Scientist: Which surface of the target does the binder cover?

Colleague: A patch on a portion of NEMF, a ribosome quality control subunit, where strands, a methionine-bearing loop and a helix meet. The structures and binding effects here all come from computation, and none from experiment.

Scientist: The target sequence is MKTRFSTVDLRAVLAELNASLLGMRVNNVYDVDNKTYLIRLQKPDFKATLLLESGIRIHTTEFEWPKNMMPSSFAMKCRKHLKSRRLVSAKQLGVDRIVDFQFGSDEAAYHLIIELYDRVS

The starting binder, a 71-residue minibinder, is MTEEEREELEDFRYDQVEKFLEEIGDRKKGLKLARALQEIVREFRAGKISLKEAKRRILEVARRFLEEARQ

Folding the sequences together gives this model.
Amino acid sequence: MKTRFSTVDLRAVLAELNASLLGMRVNNVYDVDNKTYLIRLQKPDFKATLLLESGIRIHTTEFEWPKNMMPSSFAMKCRKHLKSRRLVSAKQLGVDRIVDFQFGSDEAAYHLIIELYDRVS
Amino acid sequence: MTEEEREELEDFRYDQVEKFLEEIGDRKKGLKLARALQEIVREFRAGKISLKEAKRRILEVARRFLEEARQ
């Protein structure tokens, strides 16, 4: 089992996320630890949780992750900027292992950038 | 209790800690608040109190912490 995404795997994951999550509103953001965050998304009759572990992985989860007892400064910033905004796109920047999640549009857009490390060169 | 009710209460608890941190800015006091509120969540998850009662208690505890920190 792979512990990190390849470039091909990342593109497949992002295609799935865009197919299932685009247009959903951010309900909340939680910390799991200093590099792992949960973004709760919703639309009528559907909820999803996006897990972002910096350097490691990006995917949805149905697992109940232990959350920090209080939000970090980063989580508070994310909650301020992301709550109630729609996920507009999730795309890879060029050929690098960097993902740009765009929430909201135009001048009100907020970009969340996540890098995934490459264990094999 | 439902998964939706657990999520709703966790969001509510987190929101109250966030509001305290935004107003007071003291993370040591914020952690004390978070610990106090987590006990209420545990009672809810154990089935000892309803969602409505858990929210009521969370609001009361948060108000007390804010009042104390403002003095």

How do they meet?

Colleague: The binder's first helix runs past target Y30 and R40 on the strands and M76 and R79 on the helix. Both it and the second helix touch the loop carrying target M69, M70 and P71. Each variant is compared with the parent, the best design so far.

Scientist: What does the replacement Q38I do, in the second helix?

Colleague: The modelled interaction stays about the same. Isoleucine rests against target M69 as glutamine does, so the amide seems dispensable. Binder Y14 gains a hydrogen bond to target D31, but the parent stays.

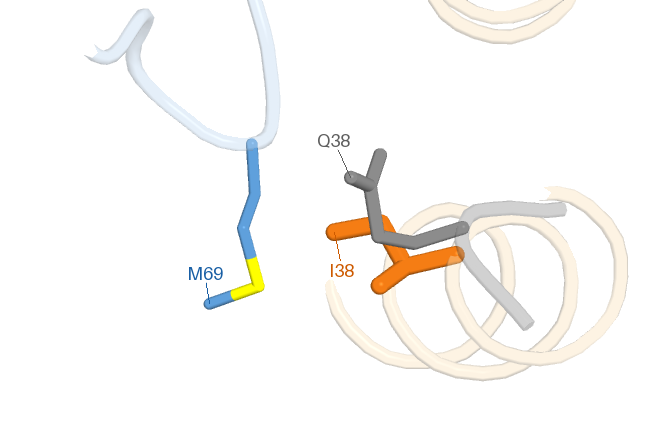
Q38I beside target M69, with the old side chain gray, the new one orange and target residues blue. Only one of the repeated predictions is pictured each time, with dashes for its possible hydrogen bonds; the text follows the consensus of the predictions, so the two can differ.

Scientist: And G30F, in the same helix?

Colleague: It is predicted to diminish binding. The glycine only grazes target M70, and with phenylalanine there is no reliable placement of the binder. A large ring may not fit where there was no side chain.

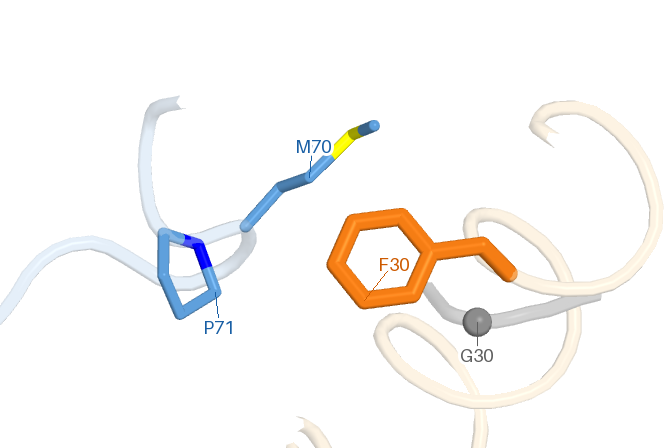
G30F with target M70 and P71.

Scientist: What about Y14D, in the first helix?

Colleague: The modelled interaction gets weaker, and the pose becomes uncertain. The tyrosine lies against target Y30, M70 and P71 and hydrogen-bonds to the N68 backbone. A short, charged aspartate probably cannot span that space.

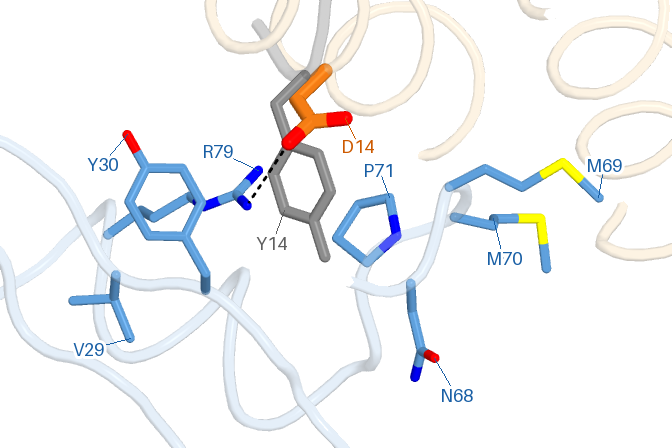
Y14D amid target Y30, N68, M70 and P71.

Scientist: How do D11E and R27I fare together?

Colleague: They weaken the modelled interaction. In the parent, D11 hydrogen-bonds to target N27, N28 and Y30, while R27 leans on target M70 and bonds to the P71 backbone. With no dependable pose for the variant, neither replacement can be singled out.

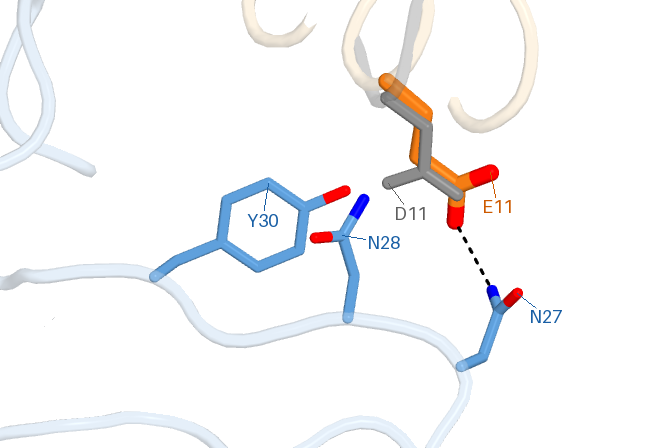
D11E near target N27, N28 and Y30.

Scientist: And E10P with D15S?

Colleague: Predicted binding falls sharply, and the binder's position is unresolved. E10 only brushes target Y30, but proline tends to disrupt a helix. Serine also cannot form the salt bridges of D15 to target R79 and K83. Either could be responsible.

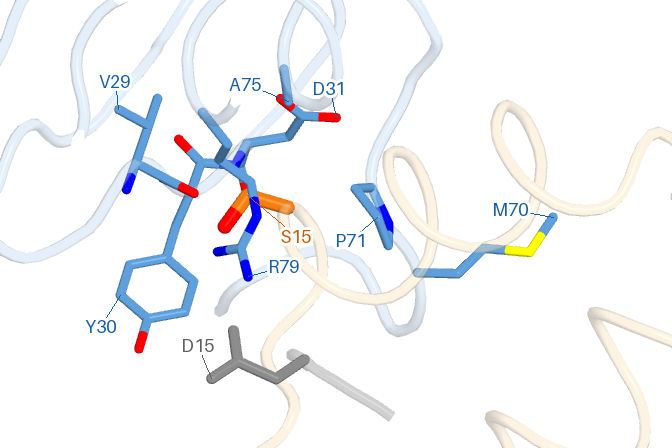
D15S laid onto the earlier pose, with target Y30, D31 and R79.

Scientist: What happens with D11L?

Colleague: The modelled interaction gets stronger. The aspartate's hydrogen bonds give way to leucine nestling against target Y30 and R40. Binder E7 gains a salt bridge to target K67, though it nears the like-charged E64, and binder R13 bonds to the target N68 backbone. The benefit may come from this resettling as much as from leucine itself. This becomes the parent.

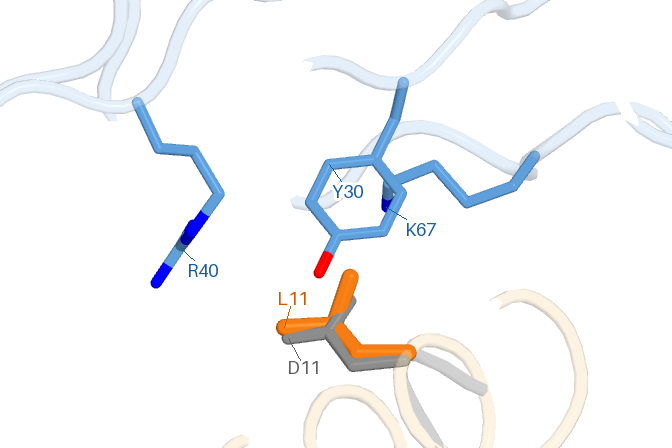
D11L with target Y30, R40 and K67, the old binder laid onto the new pose.

Scientist: From there, what does E7R do?

Colleague: This charge reversal is predicted to diminish binding. Glutamate's salt bridges to target R40 and K67 go, and arginine instead reaches W65 and the E62 backbone. In this parent, the new contacts apparently fail to repay the loss.

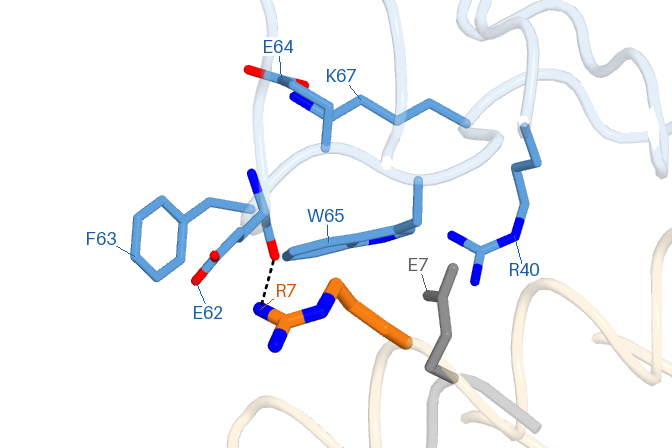
E7R among target R40, E62, W65 and K67.

Scientist: And Y14F?

Colleague: The modelled interaction gets much weaker, with no trustworthy pose. In this parent, the tyrosine sits among target Y30, K67, P71 and R79 and hydrogen-bonds to D31, including its backbone. Phenylalanine lacks only the hydroxyl, which suggests that this group helps anchor the binder.

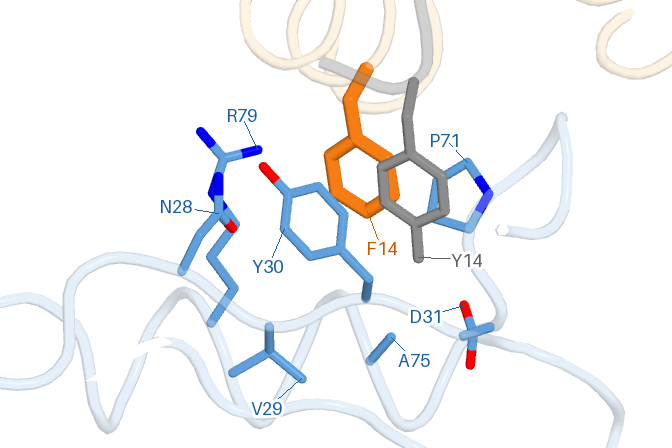
Y14F with target Y30, D31, P71 and R79.

Scientist: Suppose E7R comes with E18A and R35L.

Colleague: That combination is predicted to boost binding, and becomes the parent. R7 meets target W65 and the E64 backbone, despite the like charge of R40 nearby. A18 still touches target R79 without glutamate's salt bridge, and L35 settles against target M69, which arginine hardly reached. Binder R6 and E10 also meet W65. Since E7R alone was unfavorable, its partners probably matter, but their shares are unknown.

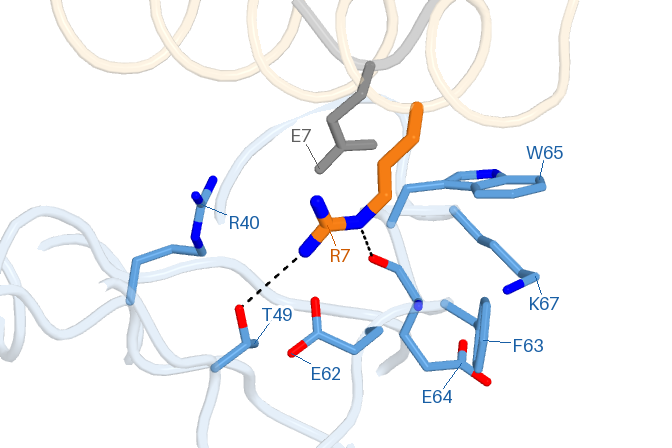
E7R with target R40, E64 and W65.

Scientist: What about R27I by itself?

Colleague: Predicted binding is essentially unchanged, so the parent stays. Arginine touches target M70 and S72 and bonds to the P71 backbone, whereas isoleucine just skims M70. Binder A34 picks up M70 as V17 lets it go. The arginine's hydrogen bond seems expendable here.

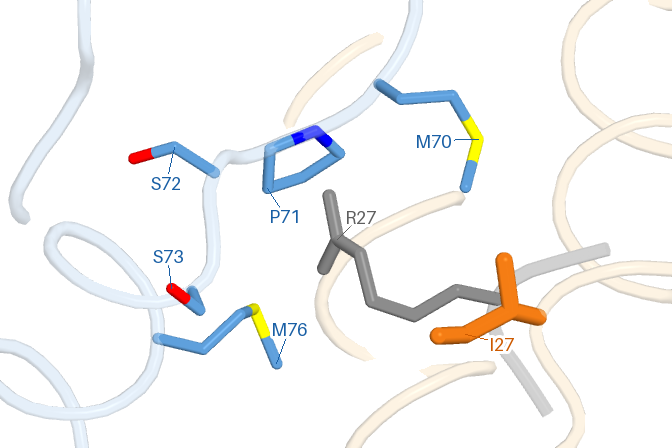
R27I beside target M70, P71 and S72.

Scientist: And E10F, R27M and L35M together?

Colleague: They make the modelled interaction far weaker. F10 extends its contact from target W65 along the loop to N68, but M27 and M35 barely reach the target. Binder R6 leaves W65, and R7 loses its bond to the target E64 backbone. The ring may displace its neighbors, though no single cause is isolated.

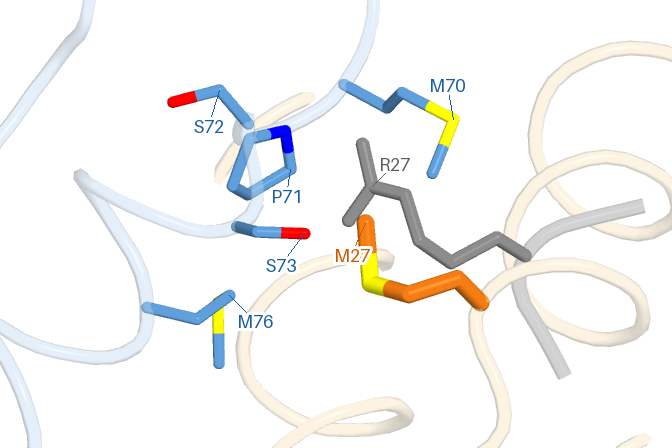
R27M near target M70, P71, S72 and S73.

Scientist: How about R7Y with Y14K?

Colleague: A large drop in binding is predicted, and the pose is in doubt. Tyrosine lacks R7's flexible reach toward target E64 and W65. Lysine could in principle pair with target D31, but has no ring to set against Y30 and P71. That fits the other results at position 14, although R7Y may contribute.

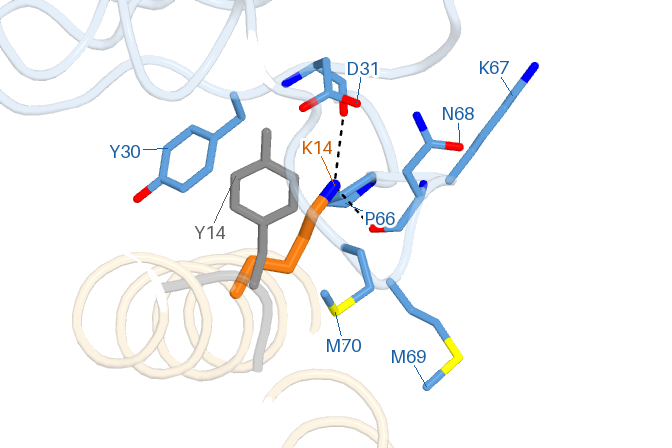
Y14K with target Y30, D31 and P66.

Scientist: And Y14H with Q38L?

Colleague: The modelled interaction weakens greatly, leaving no convincing placement. Histidine is aromatic and polar, but probably too short to reach target D31 as tyrosine does. Q38L changes a contact with target M69 where isoleucine was tolerated, so suspicion falls mainly on Y14H.

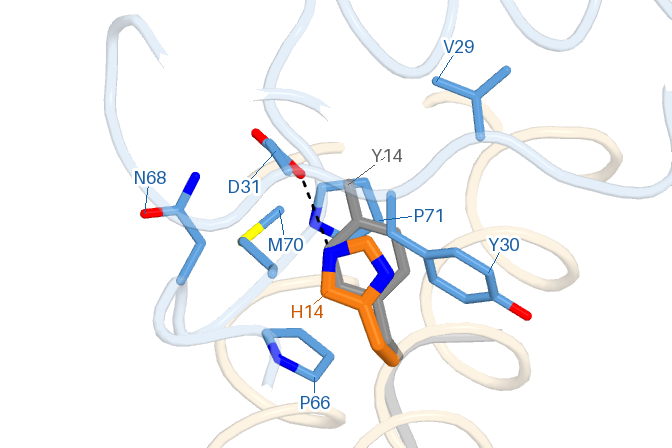
Y14H with target Y30, D31, P66 and P71.

Scientist: What do R7L, R13F and E22Q do?

Colleague: They are predicted to diminish binding severely, with no settled pose. Leucine and phenylalanine side chains cannot donate hydrogen bonds, as R7 does to the target E64 backbone and R13 to that of P66, N68 and M69. E22Q, next to target M76, is chemically milder, but the effects cannot be separated.

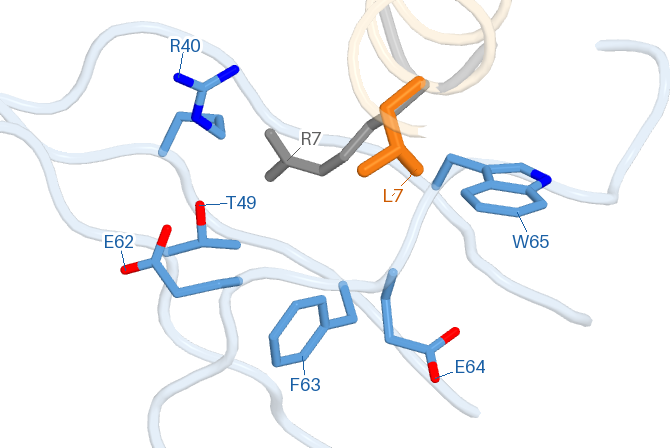
R7L laid onto the earlier pose, with target R40, E64 and W65.

Scientist: And G30M?

Colleague: The modelled interaction becomes much weaker. The pose shifts, and methionine finds no lasting contact where glycine grazed target M70. Binder R13 loses target M69 and the P66 backbone. As with phenylalanine, bulk here may be incompatible with the parent's fit.

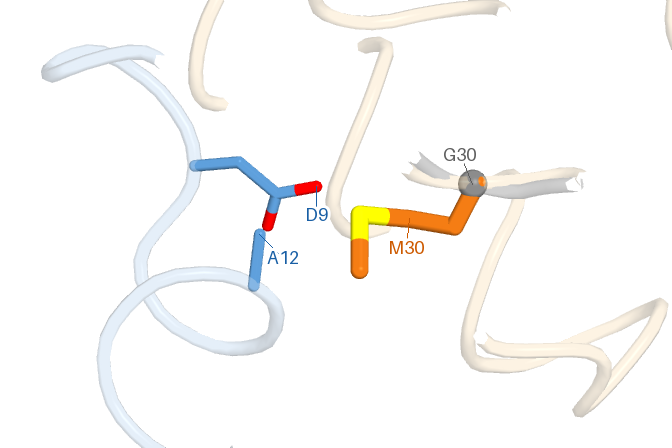
G30M with target D9 and A12, the old binder laid onto the new pose.

Scientist: What about L11D with R13L?

Colleague: Predicted binding declines. Where leucine lay against target Y30 and P66, D11 hydrogen-bonds to Y30 and forms a salt bridge with R40. L13 keeps target M69 but gives up arginine's bonds to the loop backbone, a plausible cost. Binder E3 and E10 also approach the like-charged target E64, though E10 pairs with K67.

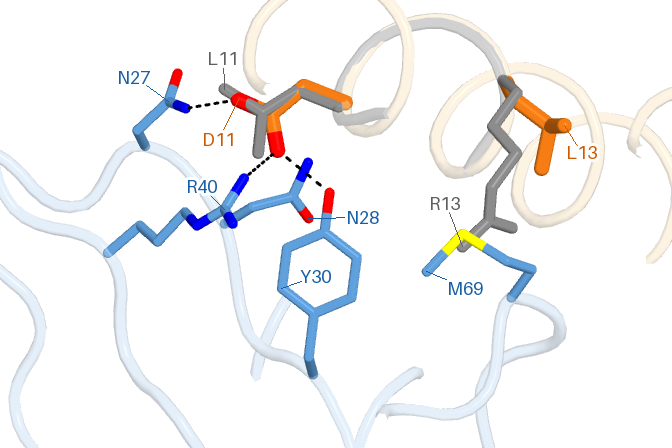
L11D and R13L with target Y30, R40 and M69, the old binder laid onto the new pose.

Scientist: And E10R, V17T and Q38L?

Colleague: The modelled interaction is weaker with these. R10 and L38 retain their predecessors' contacts with target W65 and M69. T17 keeps target P71 but loses M70, while binder L21 loses P71 and R6 loses W65. Threonine's hydroxyl may suit this nonpolar patch poorly, but it is not tested alone.

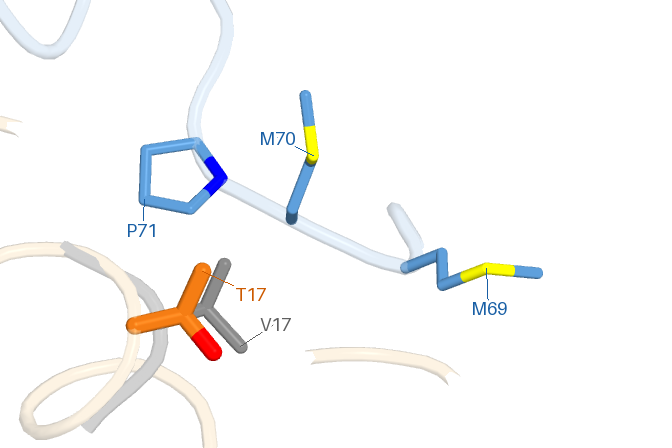
V17T against target M69, M70 and P71.

Scientist: What does L11D do with K48R?

Colleague: The pair is predicted to boost binding and is carried forward. D11 stays against target Y30 and adds salt bridges to R40 and K67. Binder R13 and Y14 also engage K67, while R6 and R7 leave target W65. Position 48, in a binder loop, has no steady target contact with either residue, so contacts explain nothing of its role. Aspartate may suit this parent because the E7 that once paired with R40 is gone. The contrast with the L11D and R13L variant also suggests that R13 matters.

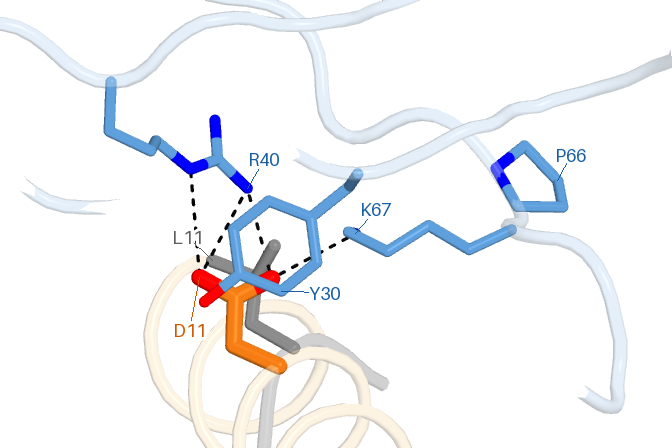
L11D with target Y30, R40, P66 and K67.

Scientist: Which design is best overall?

Colleague: That last variant, with far stronger predicted binding than the start and a confidently modelled interface. It carries E7R, E18A, R35L and K48R, with position 11 back to aspartate.

Its sequence is MTEEERRELEDFRYDQVAKFLEEIGDRKKGLKLALALQEIVREFRAGRISLKEAKRRILEVARRFLEEARQ

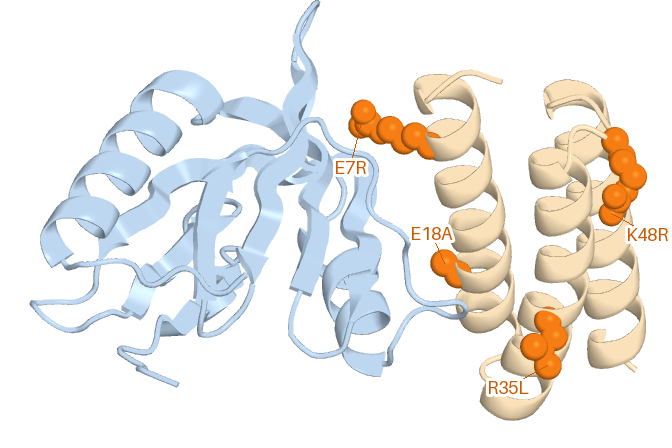
The final complex, with the target pale blue, the binder pale orange and side chains that differ from the start as orange spheres.

Scientist: So what does this target want from a binder?

Colleague: Above all, the predictions favor tyrosine at binder position 14, its ring against target Y30 and P71 and its hydroxyl toward D31. They favor arginine at 13 for the target's loop backbone, and aspartate at 15 facing target R79, although neither is replaced alone. Binder V17, L21, L31, A34 and L35 provide nonpolar cover for target M69, M70, P71 and M76.

Positions 7 and 11, near target R40 and K67, depend on context. The favored design has R7 and D11 alongside A18 and L35, while leucine at 11 helps in the starting background. Positions 27 and 38 tolerate isoleucine without predicted gain. The predictions argue against bulk in place of binder G30 and any tested substitute for Y14, and, less certainly, against nonpolar replacements for R13 or proline within the first helix.